Researcher: A phenylalanine, set among the mostly polar side chains of a helix, marks this site on the HTH luxR-type domain-containing protein from Pseudomonas.

The target sequence is: MNNSIRTRESLYANPAHPLPQPMPTLTKKEQEILEWCARGKTSAEIALILNRSETTINFHMSNLRTKFDVTSRHAAVLKAIKLGLTLLP

The starting design, a 93-residue minibinder, is: QTFAEEMKAALAEGGPAGQESVYATVMQMTLEDLKELSLKDLKKTLKTLEDFRNKHIEENIAMGIPDLKEYEYILSGFKKLIKMVKKAIKAKQ

The predicted pose of the binder on its target:
Amino acid sequence: MNNSIRTRESLYANPAHPLPQPMPTLTKKEQEILEWCARGKTSAEIALILNRSETTINFHMSNLRTKFDVTSRHAAVLKAIKLGLTLLP
Amino acid sequence: QTFAEEMKAALAEGGPAGQESVYATVMQMTLEDLKELSLKDLKKTLKTLEDFRNKHIEENIAMGIPDLKEYEYILSGFKKLIKMVKKAIKAKQ
């Protein structure tokens, strides 16, 4: 049994055999909120669009920030774009 | 930047953005990370999380709880983080 944890390193020296990229798993709601954030919508605007409380949107943004390992909403959007998880507006 | 520095910045931010930042920072921390915070900062973190949770409850009840499963899932997230922060506080008393 192999007990070692495999790391996803930046071993892209051989692009013909790409390693699996570390992709955060996003819920459907997180993906939807992220896409509105990428379009420049505020939590209040997203709350109105999705018929949710603003605090519910802020909670999902907190989850997105942790899943991308970033400290700001802007950084989460940029990282998601680089990973191909959302489109540029 | 250490988690202690990130938490101090989040606690200083205040308001809804500060609540969001505190939650996101705790989500990235282990119990060992939390034990490195001062008791004062841990208590402020706890109060911030409790205030955020209470605001979530209040706002969702006012809307008639649009999605019960989502509402309960979010409450369970607060419960887990609050429990972990309380454990860190007890470890330092």

How do the two meet?

Modeller: Binder helices 2, 4 and 5 gather around that residue, the target's F59, and its neighbours, while acidic binder side chains pair with target R52, R65 and R73. These structures and the effects on binding, however reasonable they look, are all computed rather than measured.

Researcher: What does K55→N do in binder helix 4?

Modeller: It ranks far lower than the start. The lysine rests against target T55, whereas the asparagine design has no reliably predicted binding arrangement. Asparagine is a poor helix former and may unsettle helix 4, but that is an inference.

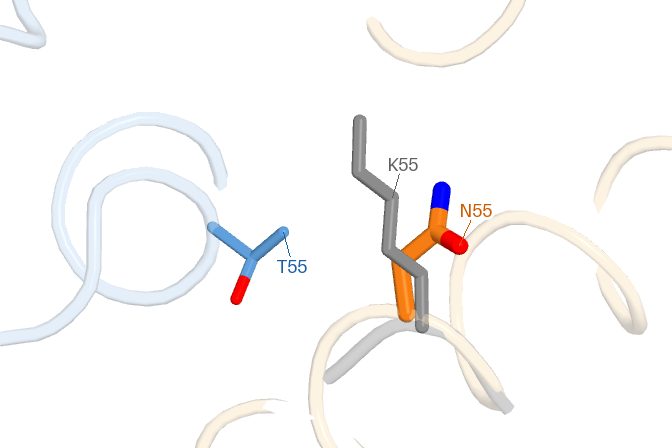
K55→N laid onto the earlier pose near target T55, with the old side chain gray, the new one orange and target residues blue. Here and below, any dashes link polar atoms that lie close in one sampled model; the text follows the consensus of the predictions, so the two can differ.

Researcher: And H56→F, next door on the binder?

Modeller: Predicted affinity rises sharply, making this the best design so far. Histidine only grazes target T55 and T56, while phenylalanine packs against both, probably because a nonpolar ring suits their methyl groups. Among the shifts nearby, binder F52 gains contact with target F59, and binder E70 loses its packing on target T56.

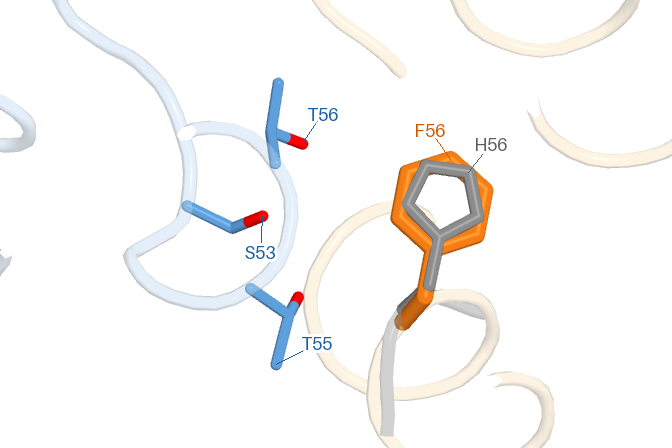
H56→F with target S53, T55 and T56, the old binder laid onto the new pose.

Researcher: Keeping F56, what about K8→E in helix 1?

Modeller: That design is far inferior by the score. Binder K8 has no lasting contact with the target, yet with glutamate the binder cannot be placed with confidence. The contacts don't explain this.

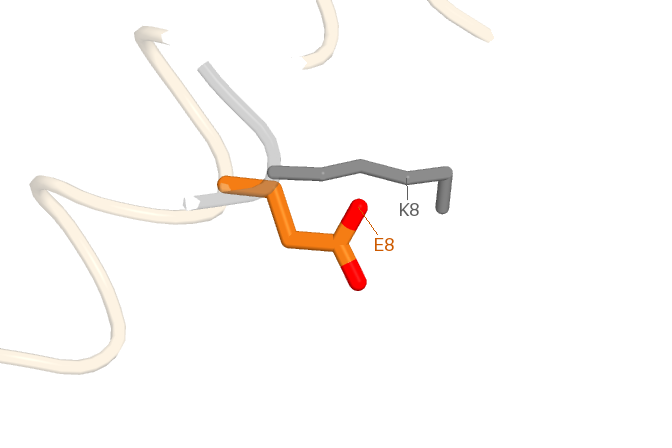
K8→E laid onto the earlier pose, with no target residue near enough to draw.

Researcher: How does Q28→Y fare in helix 2?

Modeller: It is expected to hurt badly. Glutamine hydrogen-bonds to the backbone of target T66, and its own backbone bonds to target R6. Tyrosine keeps the packing on T66, touches target R8 and bonds to target D69, but gives up those backbone bonds. The salt bridge from binder D33 to target R6 also goes, so the ring may be too bulky for this polar network.

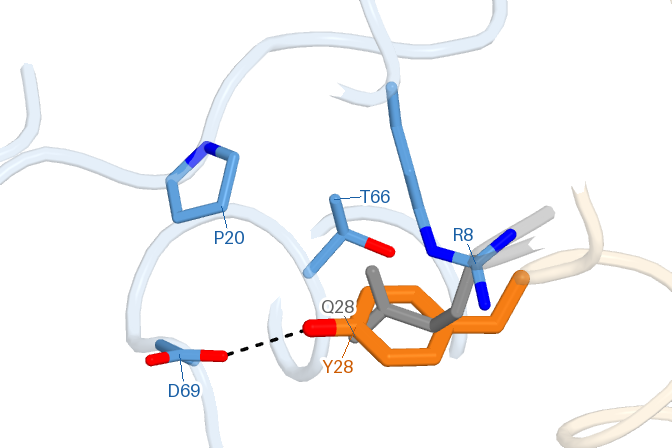
Q28→Y with target R8, P20, T66 and D69, the old binder laid onto the new pose.

Researcher: What happens with D33→M in helix 3?

Modeller: Predicted affinity falls steeply. Aspartate lies against target R6 and pairs with its charge, while the methionine design yields no trustworthy pose. A hydrophobic side chain may be a poor substitute for an acidic one in these surroundings.

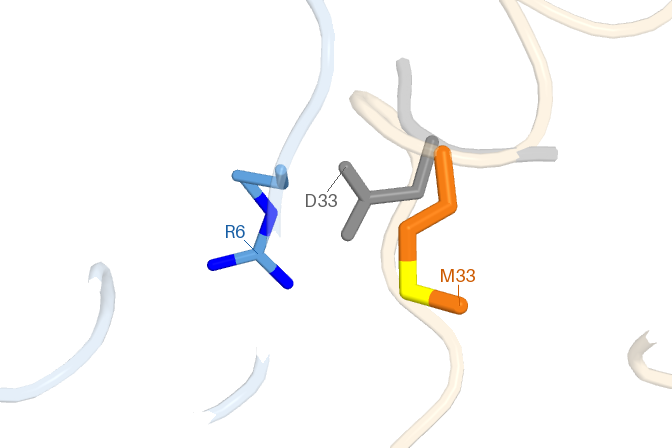
D33→M laid onto the earlier pose beside target R6.

Researcher: And D41→L + G77→Q together?

Modeller: The pair ranks higher and joins F56 in the best design so far. Binder position 41, in helix 4, has no regular target contact before or after. In helix 5, Q77 reaches target F59, which glycine does not, though binder P66 loses touch with target R52. Covering the ring may help, as may replacing a flexible glycine within a helix, but neither change can be credited alone.

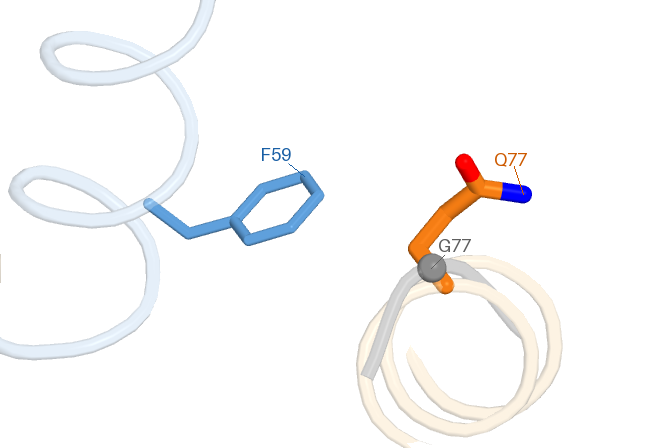
G77→Q beside target F59.

Researcher: From there, what does E70→S do in helix 5?

Modeller: It is expected to reduce affinity greatly. Glutamate forms a salt bridge with target R52 and a hydrogen bond with target H60. Serine holds on to nothing, and the binder shifts on the target. Being short and uncharged, it presumably cannot anchor this edge.

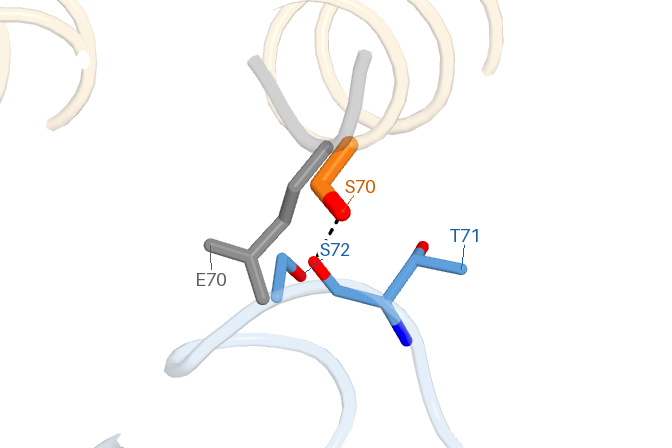
E70→S with target T71 and S72, the old binder laid onto the new pose.

Researcher: How about F52→L in helix 4?

Modeller: It ranks lower. Phenylalanine lies against target N58 and F59, while leucine keeps up no contact with the target. Binder F78 also loses target F59, and the gains elsewhere apparently don't compensate. Leucine is hydrophobic too, so the likely shortfall is in reach or shape.

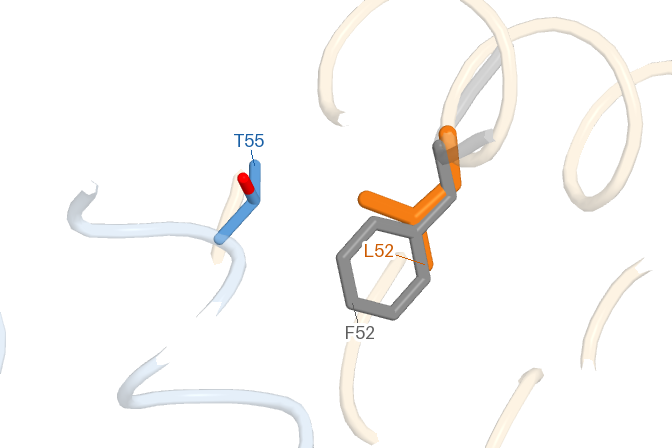
F52→L with target T55, the old binder laid onto the new pose.

Researcher: What comes of S21→N + F56→E?

Modeller: Predicted affinity falls a long way. In binder helix 2, N21 retains serine's hydrogen bond to target R65. Binder E56 still touches target T55 and T56 and adds hydrogen bonds to target S53 and T56. Those bonds may not repay the cost of stripping water from a charge, although the two changes cannot be separated here.

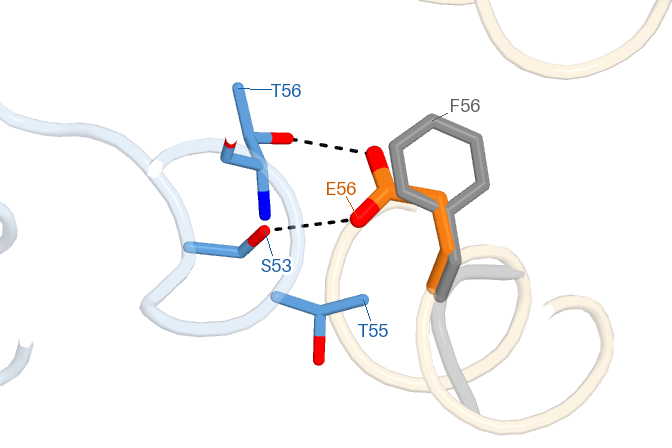
F56→E with target S53, T55 and T56, the old binder laid onto the new pose.

Researcher: And N60→Q in helix 4?

Modeller: It is inferior by the score. Both amides hydrogen-bond to target S53 and T56, so the contacts offer no clear reason. Perhaps the longer, more flexible glutamine pays more to make the same bonds.

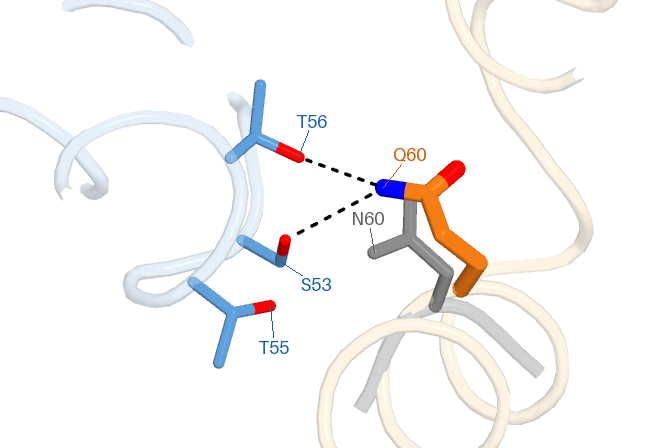
N60→Q with target S53, T55 and T56.

Researcher: What does Y23→A do in helix 2?

Modeller: It is expected to enhance affinity, and it carries forward into the best design so far. Tyrosine sits against target F59 and S62, whereas alanine merely brushes S62. However, binder M27 now settles onto both, and binder A24 reaches target R65. Removing the ring may let helix 2 fit more closely, outweighing losses such as binder Y73's contact with target F59.

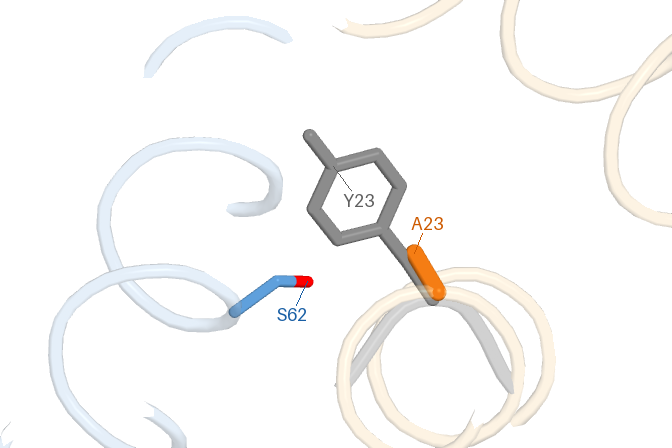
Y23→A with target S62, the old binder laid onto the new pose.

Researcher: With A23 in place, what about F3→H in helix 1?

Modeller: The ranking hardly moves, so F3 stays. Histidine loses the ring's contact with target R6, and the backbone bond from binder Q28 to R6 goes too. Those contacts seem to contribute little here.

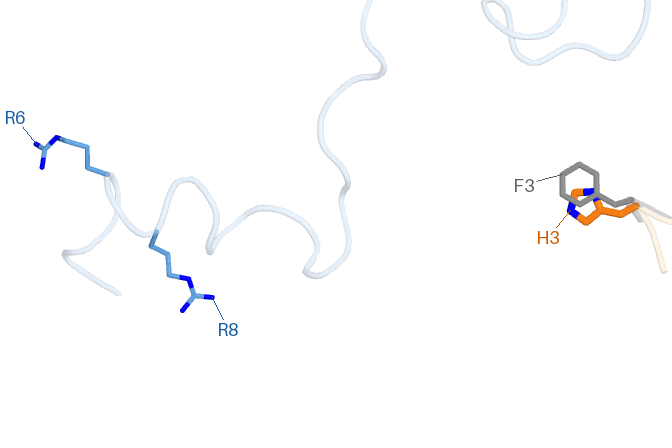
F3→H with target R6 and R8.

Researcher: And I74→M in helix 5?

Modeller: It is about level by the score and is not kept. Isoleucine touches target F59, and methionine extends that to target T56 and H60, while binder Q77 gains a hydrogen bond to target N63. The cost of ordering a flexible methionine may cancel the added contact.

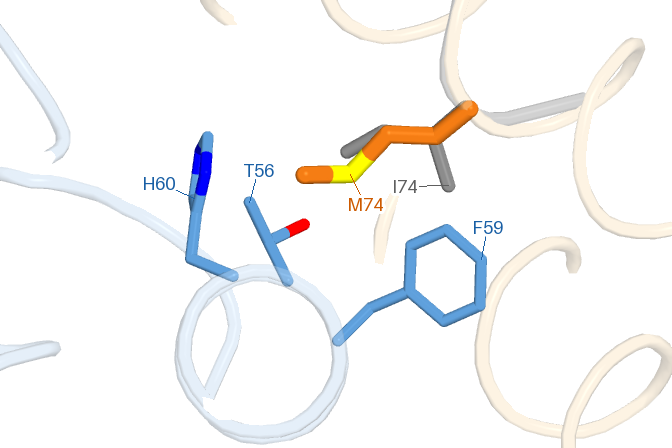
I74→M with target T56, F59 and H60.

Researcher: How does A17→N fare in helix 2?

Modeller: Predicted affinity is essentially unchanged, and A17 remains. Neither side chain engages the target consistently, which probably explains the indifference.

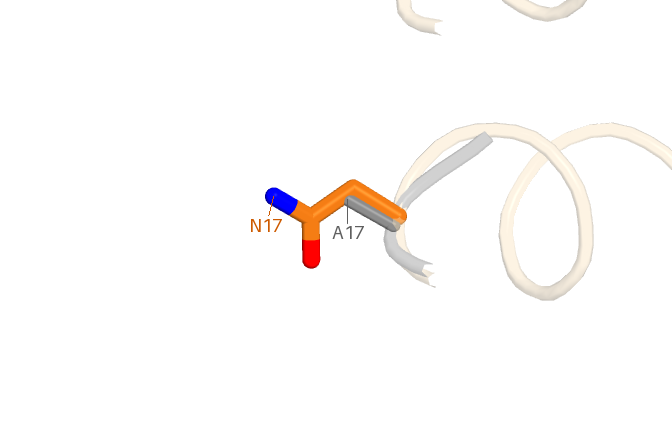
A17→N, with no target residue near enough to draw.

Researcher: What about D33→E in helix 3?

Modeller: It ranks about the same, so D33 stays. Glutamate loses the salt bridge to target R6, and binder Q28 loses its backbone bond there. A missing bridge alone is therefore unlikely to explain the methionine result. Acidic or polar character may matter more, though the two changes are made in different designs.

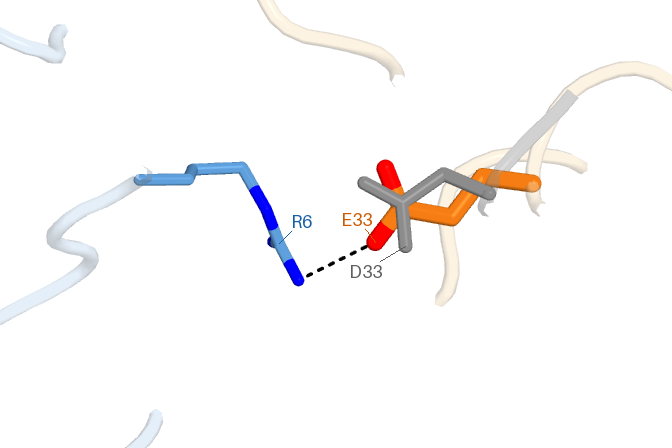
D33→E beside target R6.

Researcher: And K55→A in helix 4?

Modeller: It is expected neither to help nor to hurt, and K55 is retained. Alanine scarcely reaches target T55, so lysine's packing there looks dispensable. Since alanine favors helices, this fits the idea that asparagine disturbs the helix, although the rest of the binder has changed since that comparison.

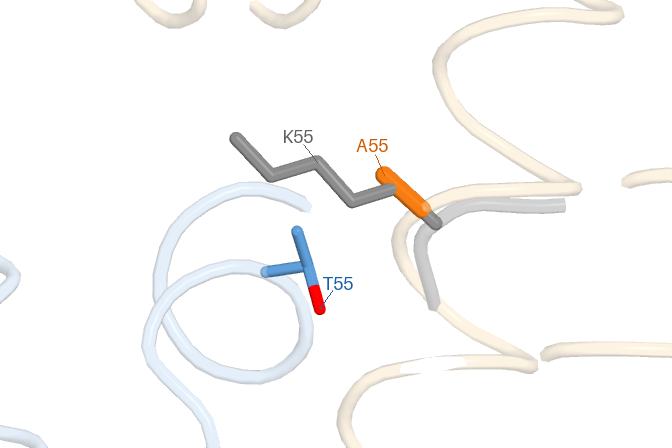
K55→A beside target T55.

Researcher: What happens with E20→Y + E59→T?

Modeller: The pair ranks lower. In binder helix 2, E20 forms salt bridges with target R65 and R73. Tyrosine keeps the backbone bond to target S62 and lies against target N58, M61 and R65, but cannot pair with the charges. In binder helix 4, T59 still hydrogen-bonds to target T55, but loses glutamate's bond to its backbone and the packing on target S53 and T55. Either change, or both, could be responsible.

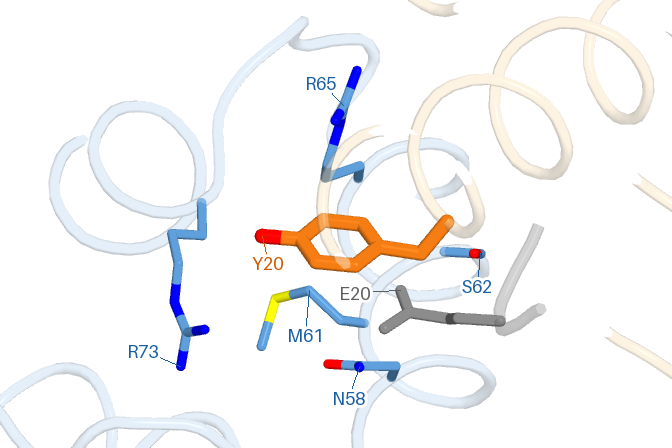
E20→Y with target N58, M61, S62, R65 and R73.

Researcher: Which design is best overall?

Modeller: The one carrying H56→F + D41→L + G77→Q + Y23→A. It ranks far higher than the start, and its interface is predicted with confidence.

Its sequence is: QTFAEEMKAALAEGGPAGQESVAATVMQMTLEDLKELSLKLLKKTLKTLEDFRNKFIEENIAMGIPDLKEYEYILSQFKKLIKMVKKAIKAKQ

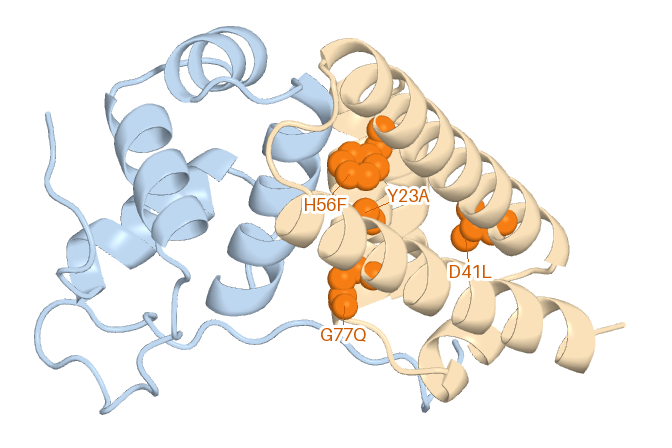
The whole final complex, with the target pale blue, the binder pale orange and the side chains that differ from the start as orange spheres.

Researcher: So what does this target want from a binder?

Modeller: The predictions favor a nonpolar centre with polar anchors around it. At the centre, binder F56 covers target T55 and T56, and binder F52 reaches target N58 and F59, with aromatic rings preferred at both positions. Binder M27, I74, Q77 and F78 complete the surroundings of target F59, and a small residue at binder position 23 appears to give M27 room.

Around that centre, they favor glutamate at binder position 70 for target R52 and H60, the shorter amide at 60 for target S53 and T56, and glutamine at 28 for the target's backbone. Binder E20, facing target R65 and R73, and binder E59, facing target T55, look worth keeping, though the evidence covers them only as a pair. The same limit applies to binder L41 and Q77.

On the binder, the predictions argue against bulk at 28, leucine at 52, serine at 70 and probably a charge at 56. They also disfavor asparagine at 55, methionine at 33 and charge reversal at 8, so a position whose target contacts are dispensable or absent can still be particular about its side chain.